Engineer: Which surface does this nanobody cover on its target, a DUF3152 domain-containing protein from Streptomyces?

Target: MPASGPGTFTVARAGVTKSGKGEPYRVEVEDGIGVDPDRAAEDIAAILADPRGWSHGGERSFRQVTDKSAGLVVKIGTAATTDRLCGAYGLKTRGEVNCRGGEQVMVNLKRWQLGSPQFDGPVAEYRALIINHEVGHWLGRGHETCPGKGRPAPAMMQQIDGLKGCVANAWPYDAKGRYLGGPKVP

Starting nanobody: QVQLVESGGGLVQAGGSLRLSCAASGRTFFGFRMAWFRQAPGKEREFVAAVNGDGDADYADSVKGRFTISRDNAKNTVFLQMNSLKPEDTAVYYCAAARPYVPVGAPEKYKYWGQGTQVTVSS

This is the structural model for those sequences.
Amino acid sequence: MPASGPGTFTVARAGVTKSGKGEPYRVEVEDGIGVDPDRAAEDIAAILADPRGWSHGGERSFRQVTDKSAGLVVKIGTAATTDRLCGAYGLKTRGEVNCRGGEQVMVNLKRWQLGSPQFDGPVAEYRALIINHEVGHWLGRGHETCPGKGRPAPAMMQQIDGLKGCVANAWPYDAKGRYLGGPKVP
Amino acid sequence: QVQLVESGGGLVQAGGSLRLSCAASGRTFFGFRMAWFRQAPGKEREFVAAVNGDGDADYADSVKGRFTISRDNAKNTVFLQMNSLKPEDTAVYYCAAARPYVPVGAPEKYKYWGQGTQVTVSS
Repeated sequence: MPASGPGTFTVARAGVTKSGKGEPYRVEVEDGIGVDPDRAAEDIAAILADPRGWSHGGERSFRQVTDKSAGLVVKIGTAATTDRLCGAYGLKTRGEVNCRGGEQVMVNLKRWQLGSPQFDGPVAEYRALIINHEVGHWLGRGHETCPGKGRPAPAMMQQIDGLKGCVANAWPYDAKGRYLGGPKVP
Repeated sequence: QVQLVESGGGLVQAGGSLRLSCAASGRTFFGFRMAWFRQAPGKEREFVAAVNGDGDADYADSVKGRFTISRDNAKNTVFLQMNSLKPEDTAVYYCAAARPYVPVGAPEKYKYWGQGTQVTVSS
């Protein structure tokens, strides 16, 4: 897995709908990093559409586009490129984490491919946590912390830093549509 | 194409109530903060209330406890319930929308605006 790349991106085209409802978003993958843009877009679309995600059982929807109409841009890039893009927004990702800057979600390739030592679950679930956490910031949510031992860790919790007695969890809502939150932190 | 259209303004006596509505069309707004601003003659446009797509709300100190903002995402509609109205609430009320990560009370950061609806509170 490369630690740096050319900083150029390919826009994913699979799953694009020309018209319809939903918040328009675009998926981009840094060139030469061993991630297929269309496969990544399929995974991201599935996460955004999941009723436990921010779609909240279809109350909200997302629509993949390829053009400037995107109000949300999800980028997957190397650790070095992520640090540079996040740093332009004053955020320090230190080669290890993801960020949201403005309309952009910057996904660190290391997290996308390897998950996190603190997240006791499949990498696919950690990918869901990445997308839900950063899109949560895009929606205007700040960080949260564990609401109590044995409870689901909020999607807005920085779970890469440890679970503080919570159970690892990728989703903002449970199967009944109840928000899985915790105390706000600065 | 994108429109915000306010309704529900009018003349009301002090102590009365009004409910403003803002119908949004031309795009989905679930990823936007929806807000009400107001402008009295000779004054700057000022923040009144805002609500994010998830229902989280903010209020100006001058209206806390009297006004309630809400939204119906399915109908793309935002409401402002105004109770215990005072003559100083007299203004043109504007519906506006911005991304939630910009400052809530900064009118220059709001991308979409309605034409406004007049609220007049008589003493």

Analyst: It covers the end of a helix, around W138 and L139, and nearby strands and loops bearing charged residues. Binder F30 lies against target E23, R60, S61, F62 and L139. Binder R27 and R99 form salt bridges with E23, D54 with R141, and D56 with K184. Numbering is sequential along each chain, without an antibody scheme. All structures and binding verdicts here are computed, and none has been checked by experiment.

Engineer: What happens with G to L at position 31 and D to E at position 56?

Analyst: The mutant is far less likely to bind, by the model, and has no reliable pose. Binder G31 only grazes target E23, W138 and L139, so leucine may not fit. The longer glutamate could also disturb the bridge to K184.

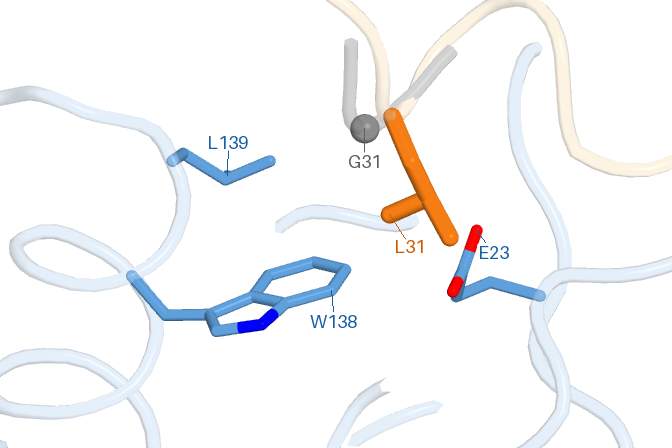
G to L at position 31, overlaid on the earlier pose near target E23, W138 and L139, with old side chains gray, new ones orange and target residues blue. Only one of the repeated predictions is pictured each time, with dashes for its possible hydrogen bonds; the text counts only contacts that most of the models share.

Engineer: And G to S at position 53, D to N at 54 and Y to V at 101?

Analyst: Predicted binding becomes much less likely, with no dependable pose. Asparagine lacks the charge that pairs with target R141, and valine lacks the ring lying against R100, G102 and E103. Serine's effect, near R60, can't be separated out.

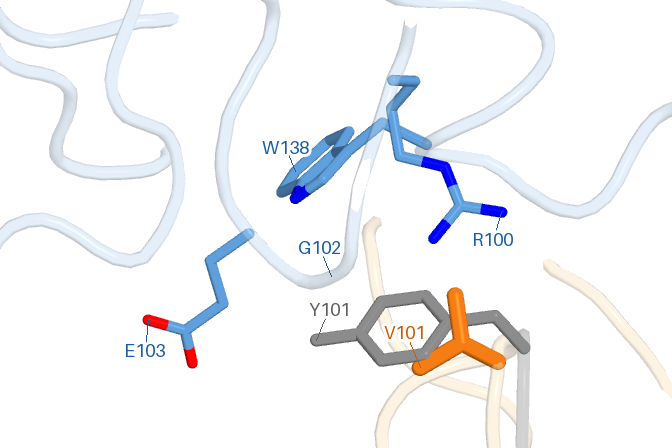
Y to V at position 101, overlaid on the earlier pose beside target R100, G102 and E103.

Engineer: What about G to A at position 31 with Y to W at 101?

Analyst: The model finds this mutant far more likely to bind, making it the current lead. Alanine rests on target W138, which glycine hardly reached. Tryptophan keeps tyrosine's contacts and also reaches W138, so both may help bury that ring. Binder T28 gains hydrogen bonds to the backbone of target G22 and E23, and R99 to that of G71.

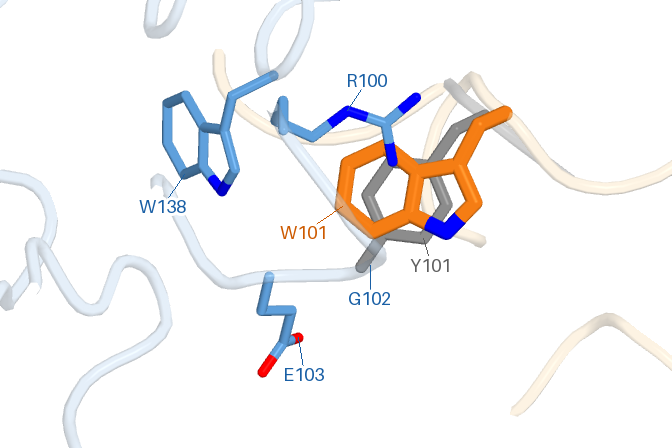
Y to W at position 101, with target R100, G102, E103 and W138.

Engineer: From there, F to D at position 30, A to V at 31 and D to Y at 54?

Analyst: Binding is far less likely, by the model, and no pose is convincing. Aspartate replaces a well-packed ring with a charge beside the target's acidic E23, and valine may crowd W138. Binder D54 scarcely touches R141 in the current lead.

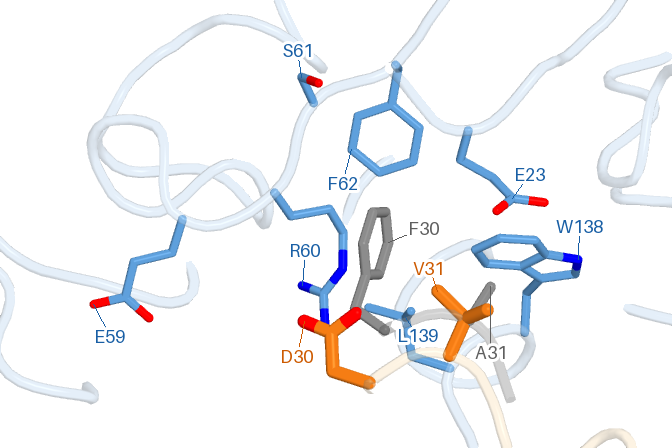
F to D at position 30 and A to V at 31, near target E23, F62, W138 and L139.

Engineer: How about T to S at position 28, F to Y at 30 and P to Y at 100?

Analyst: The predicted chance of binding drops sharply, leaving no trustworthy pose. Serine removes a methyl near target G22, Y30 adds a hydroxyl to a packed site, and Y100 replaces a compact proline against L139 and G140. Any could be responsible.

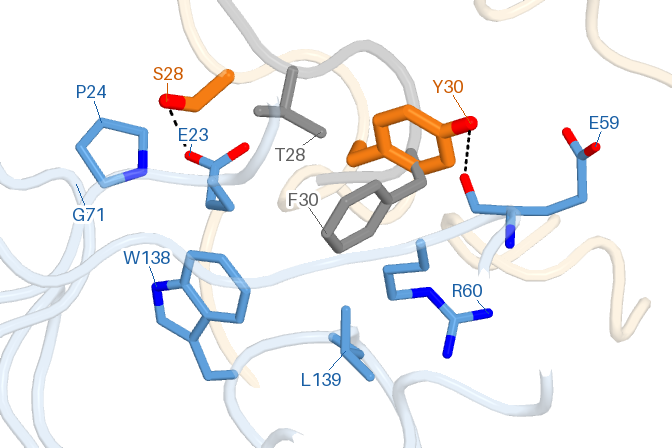
F to Y at position 30 and T to S at 28, near target E23, R60 and L139.

Engineer: T to R at position 28, with P to D at 100?

Analyst: This pair is much less likely to bind, and the model can't place it securely. Arginine lacks threonine's hydroxyl for bonding to the target backbone, while aspartate may bury a charge against L139.

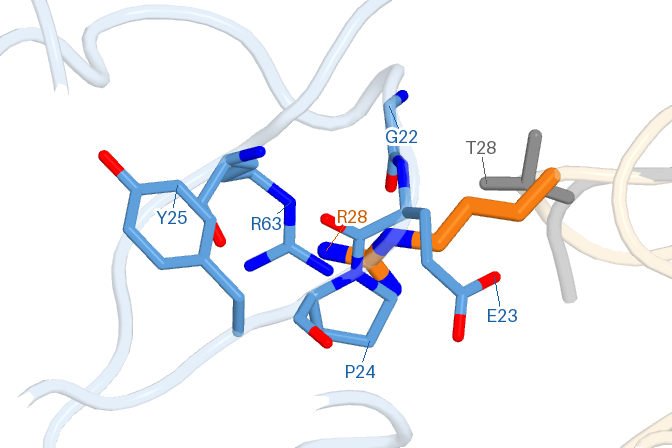
T to R at position 28, overlaid on the earlier pose near target G22 and E23.

Engineer: What does F to Y at position 32 do alone?

Analyst: By the model, it is about as likely to bind, so the current lead stays. Neither ring contacts the target consistently. Binder T28 loses its hydrogen bonds to G22 and E23, suggesting they are dispensable.

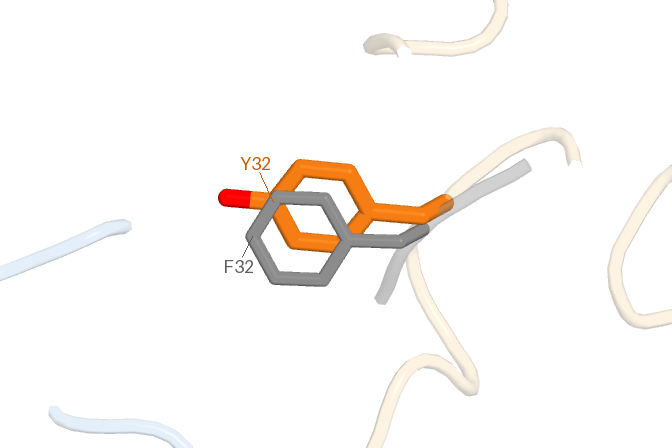
F to Y at position 32, with no target residue close enough to draw.

Engineer: And R to Y at position 99 with W to N at 101?

Analyst: The model makes binding far less likely and offers no firm pose. Tyrosine can't replace arginine's salt bridges to target E23 and E103, and asparagine has little of tryptophan's packing surface.

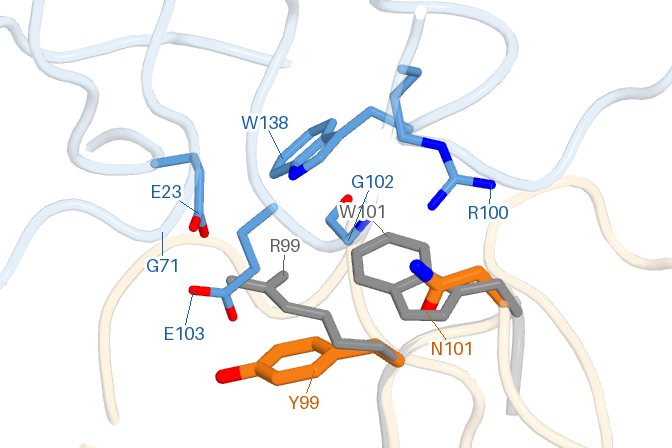
R to Y at position 99 and W to N at 101, overlaid on the earlier pose near target E23, E103 and W138.

Engineer: What about D to G at position 54?

Analyst: It is more likely to bind, by the model, and becomes the current lead. Where aspartate only brushed target R141, glycine's backbone hydrogen-bonds to R141 and L139. Binder N52 and G53 gain bonds to G140 and R60, although T28 loses its own. Removing the side chain probably lets the loop settle closer.

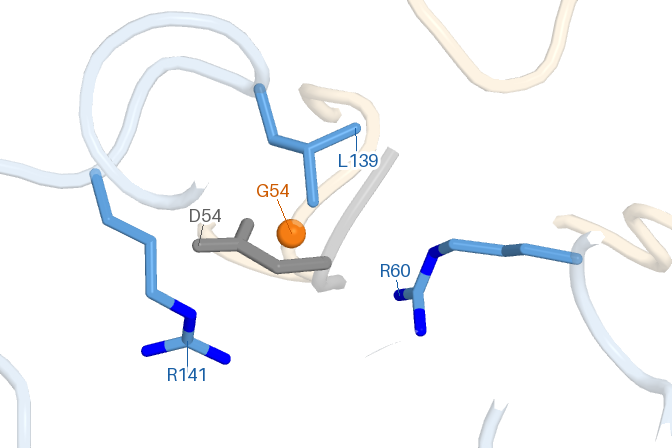
D to G at position 54, with the old binder overlaid on the new pose near target R60, L139 and R141.

Engineer: Then F to Y at position 32, G to F at 53 and G to D at 54?

Analyst: The model rates this mutant more likely to bind, and all three mutations enter the current lead. Binder F53 packs against target W54, R60, L139 and R141, and D54 forms a salt bridge with R141, replacing the glycines' backbone bonds. Y32 still has no consistent contact. The new ring plausibly helps, but no mutant isolates it.

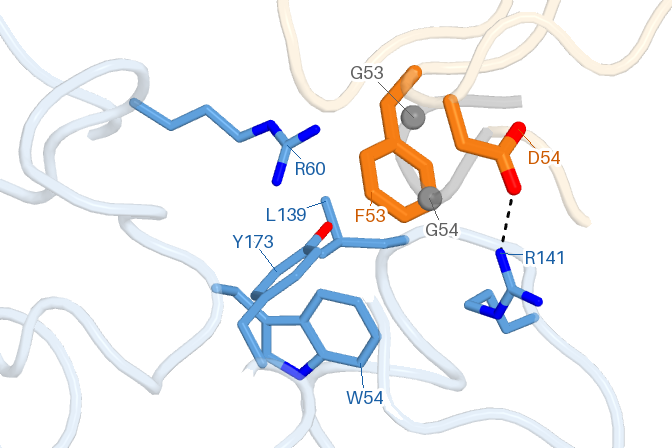
G to F at position 53 and G to D at 54, with target W54, R60, L139 and R141.

Engineer: What comes of F to G at position 30?

Analyst: Predicted binding is far less likely. The ring's packing against five target residues dwindles to faint contact with E23 and R60, and binder R99 loses its bridge to E23. The ring seems to anchor this region.

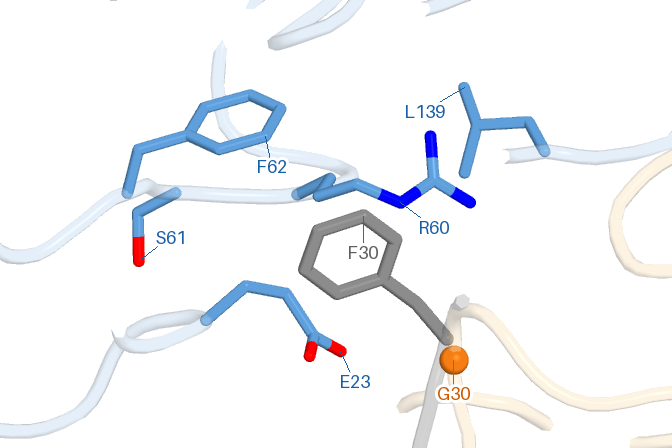
F to G at position 30, with target E23, R60, S61, F62 and L139.

Engineer: F to R at position 30, with R to S at 99?

Analyst: That leaves the nanobody much less likely to bind, with no clear modelled pose. A positive charge replaces the ring beside target R60, and serine gives up both glutamate bridges.

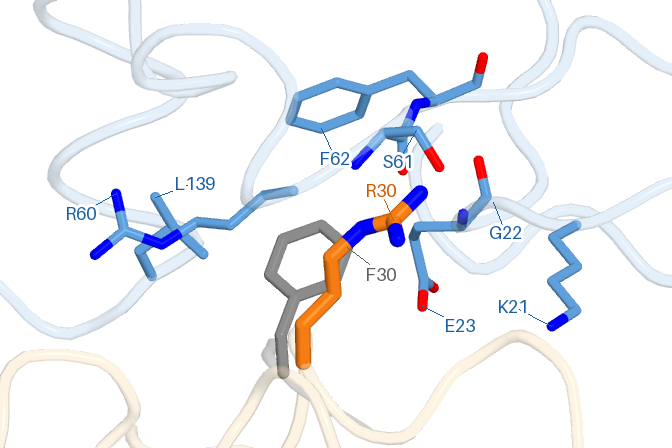
F to R at position 30, overlaid on the earlier pose near target E23, R60 and F62.

Engineer: How about Y to D at position 32 and R to H at 99?

Analyst: The chance of binding falls steeply, by the model, and the pose is uncertain. Histidine, shorter and mostly neutral, probably can't bridge target E23 and E103. Contacts don't explain any effect at position 32.

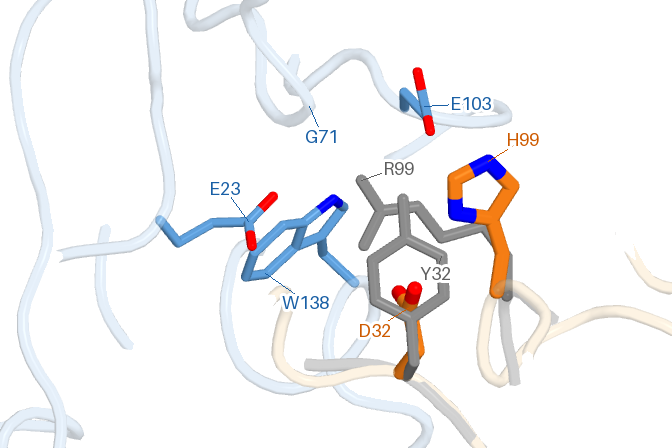
R to H at position 99 and Y to D at 32, overlaid on the earlier pose near target E23 and E103.

Engineer: And F to S at position 30?

Analyst: Serine makes binding far less likely in the prediction. It just skims target E23 and R60, apparently too small for the ring's site. Binder A31 gains a backbone hydrogen bond to E23, but R99 loses its bridge there.

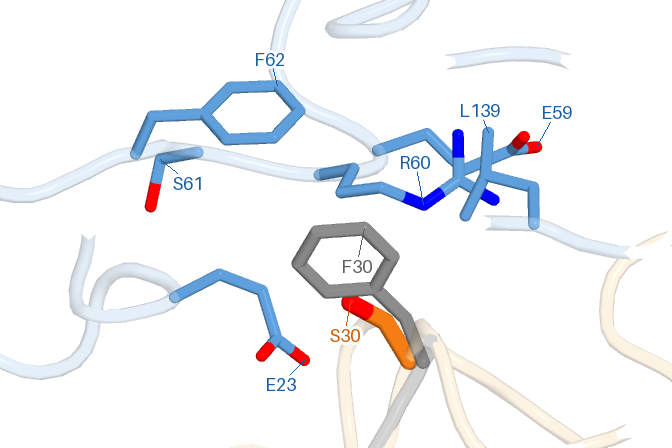
F to S at position 30, with target E23, R60, F62 and L139.

Engineer: What about F to M at position 30?

Analyst: By the model, this too is far less likely to bind. Methionine keeps contact with target E23, R60 and F62 but loses S61 and L139. Hydrophobicity alone seems insufficient without the ring's shape.

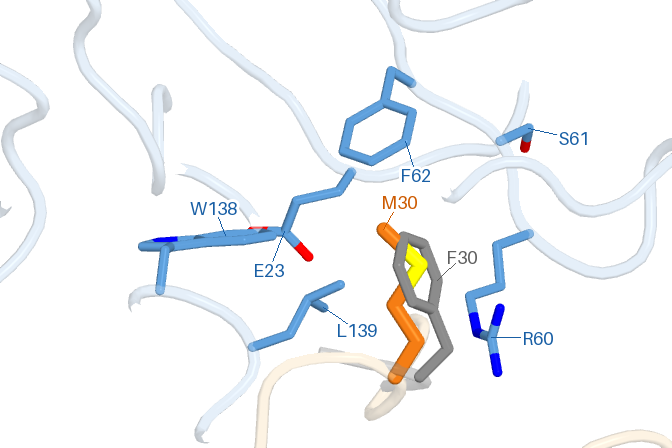
F to M at position 30, with target E23, R60, S61, F62 and L139.

Engineer: T to I at position 28, Y to G at 32 and P to L at 100?

Analyst: The model judges binding much less likely and settles on no pose. Isoleucine adds bulk by target G22, and leucine removes proline's rigidity at L139 and G140. Glycine might loosen the binder's own loop.

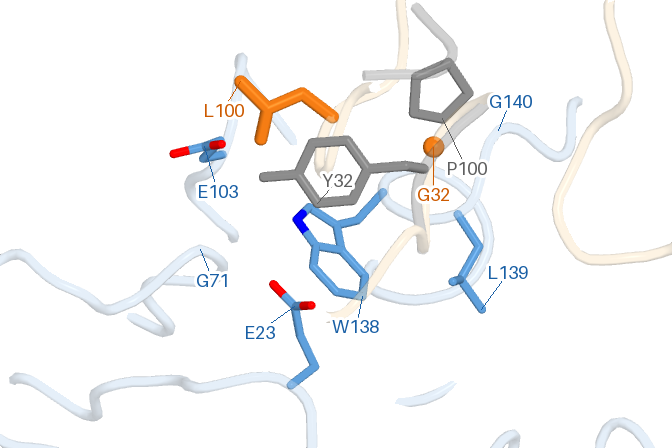
P to L at position 100 and Y to G at 32, overlaid on the earlier pose near target L139 and G140.

Engineer: And A to G at position 31, D to K at 54 and P to N at 100?

Analyst: This mutant is far less likely to bind and lacks a credible predicted pose. Glycine drops the methyl touching target W138, lysine may repel R141, and asparagine puts a polar group against L139.

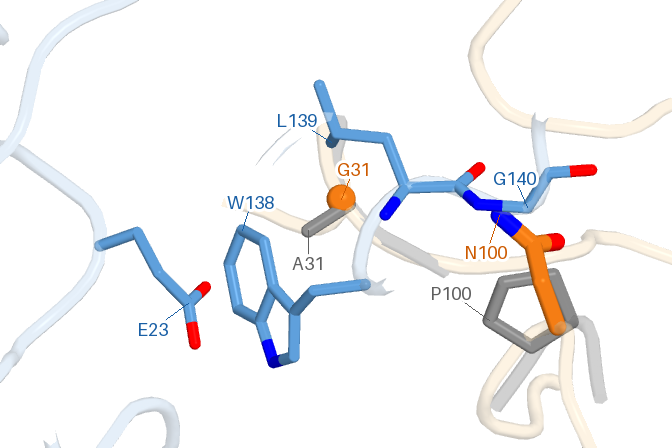
P to N at position 100 and A to G at 31, overlaid on the earlier pose near target W138, L139 and G140.

Engineer: Which design comes out best overall?

Analyst: The current lead, which differs from the start by A31, Y32, F53 and W101. It has a confident predicted interface and is far more likely to bind than the start, by the model.

Final nanobody: QVQLVESGGGLVQAGGSLRLSCAASGRTFFAYRMAWFRQAPGKEREFVAAVNFDGDADYADSVKGRFTISRDNAKNTVFLQMNSLKPEDTAVYYCAAARPWVPVGAPEKYKYWGQGTQVTVSS

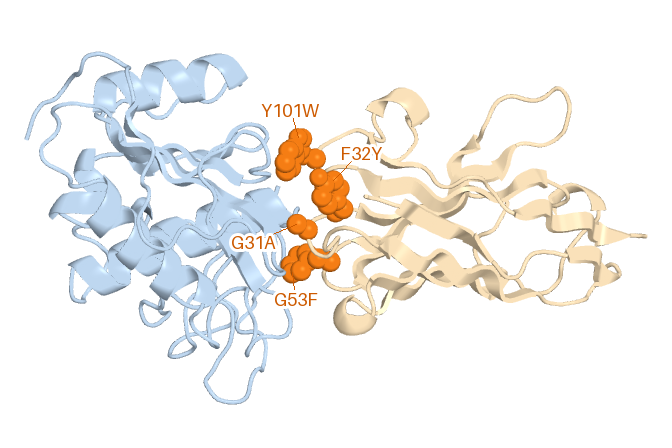
The final complex, target pale blue and binder pale orange, with side chains that differ from the start as orange spheres.

Engineer: So what does this target want from a binder?

Analyst: The predictions favor nonpolar packing around target W138 and L139, bordered by complementary charges. Phenylalanine at binder position 30 has the clearest support, since glycine, serine and methionine each fare far worse alone. Evidence from combined mutations favors small A31 and broad W101 against W138, compact P100 against L139 and G140, and aromatic F53 by target W54 and R60.

Binder R99 suits target E23 and E103, while R27 and D56 keep their bridges to E23 and K184. Position 54 accepts aspartate facing R141, or glycine when position 53 is also glycine. Avoid replacing F30 and, more tentatively, enlarging position 31 beyond alanine, replacing R99 or P100, or setting a positive charge against R141.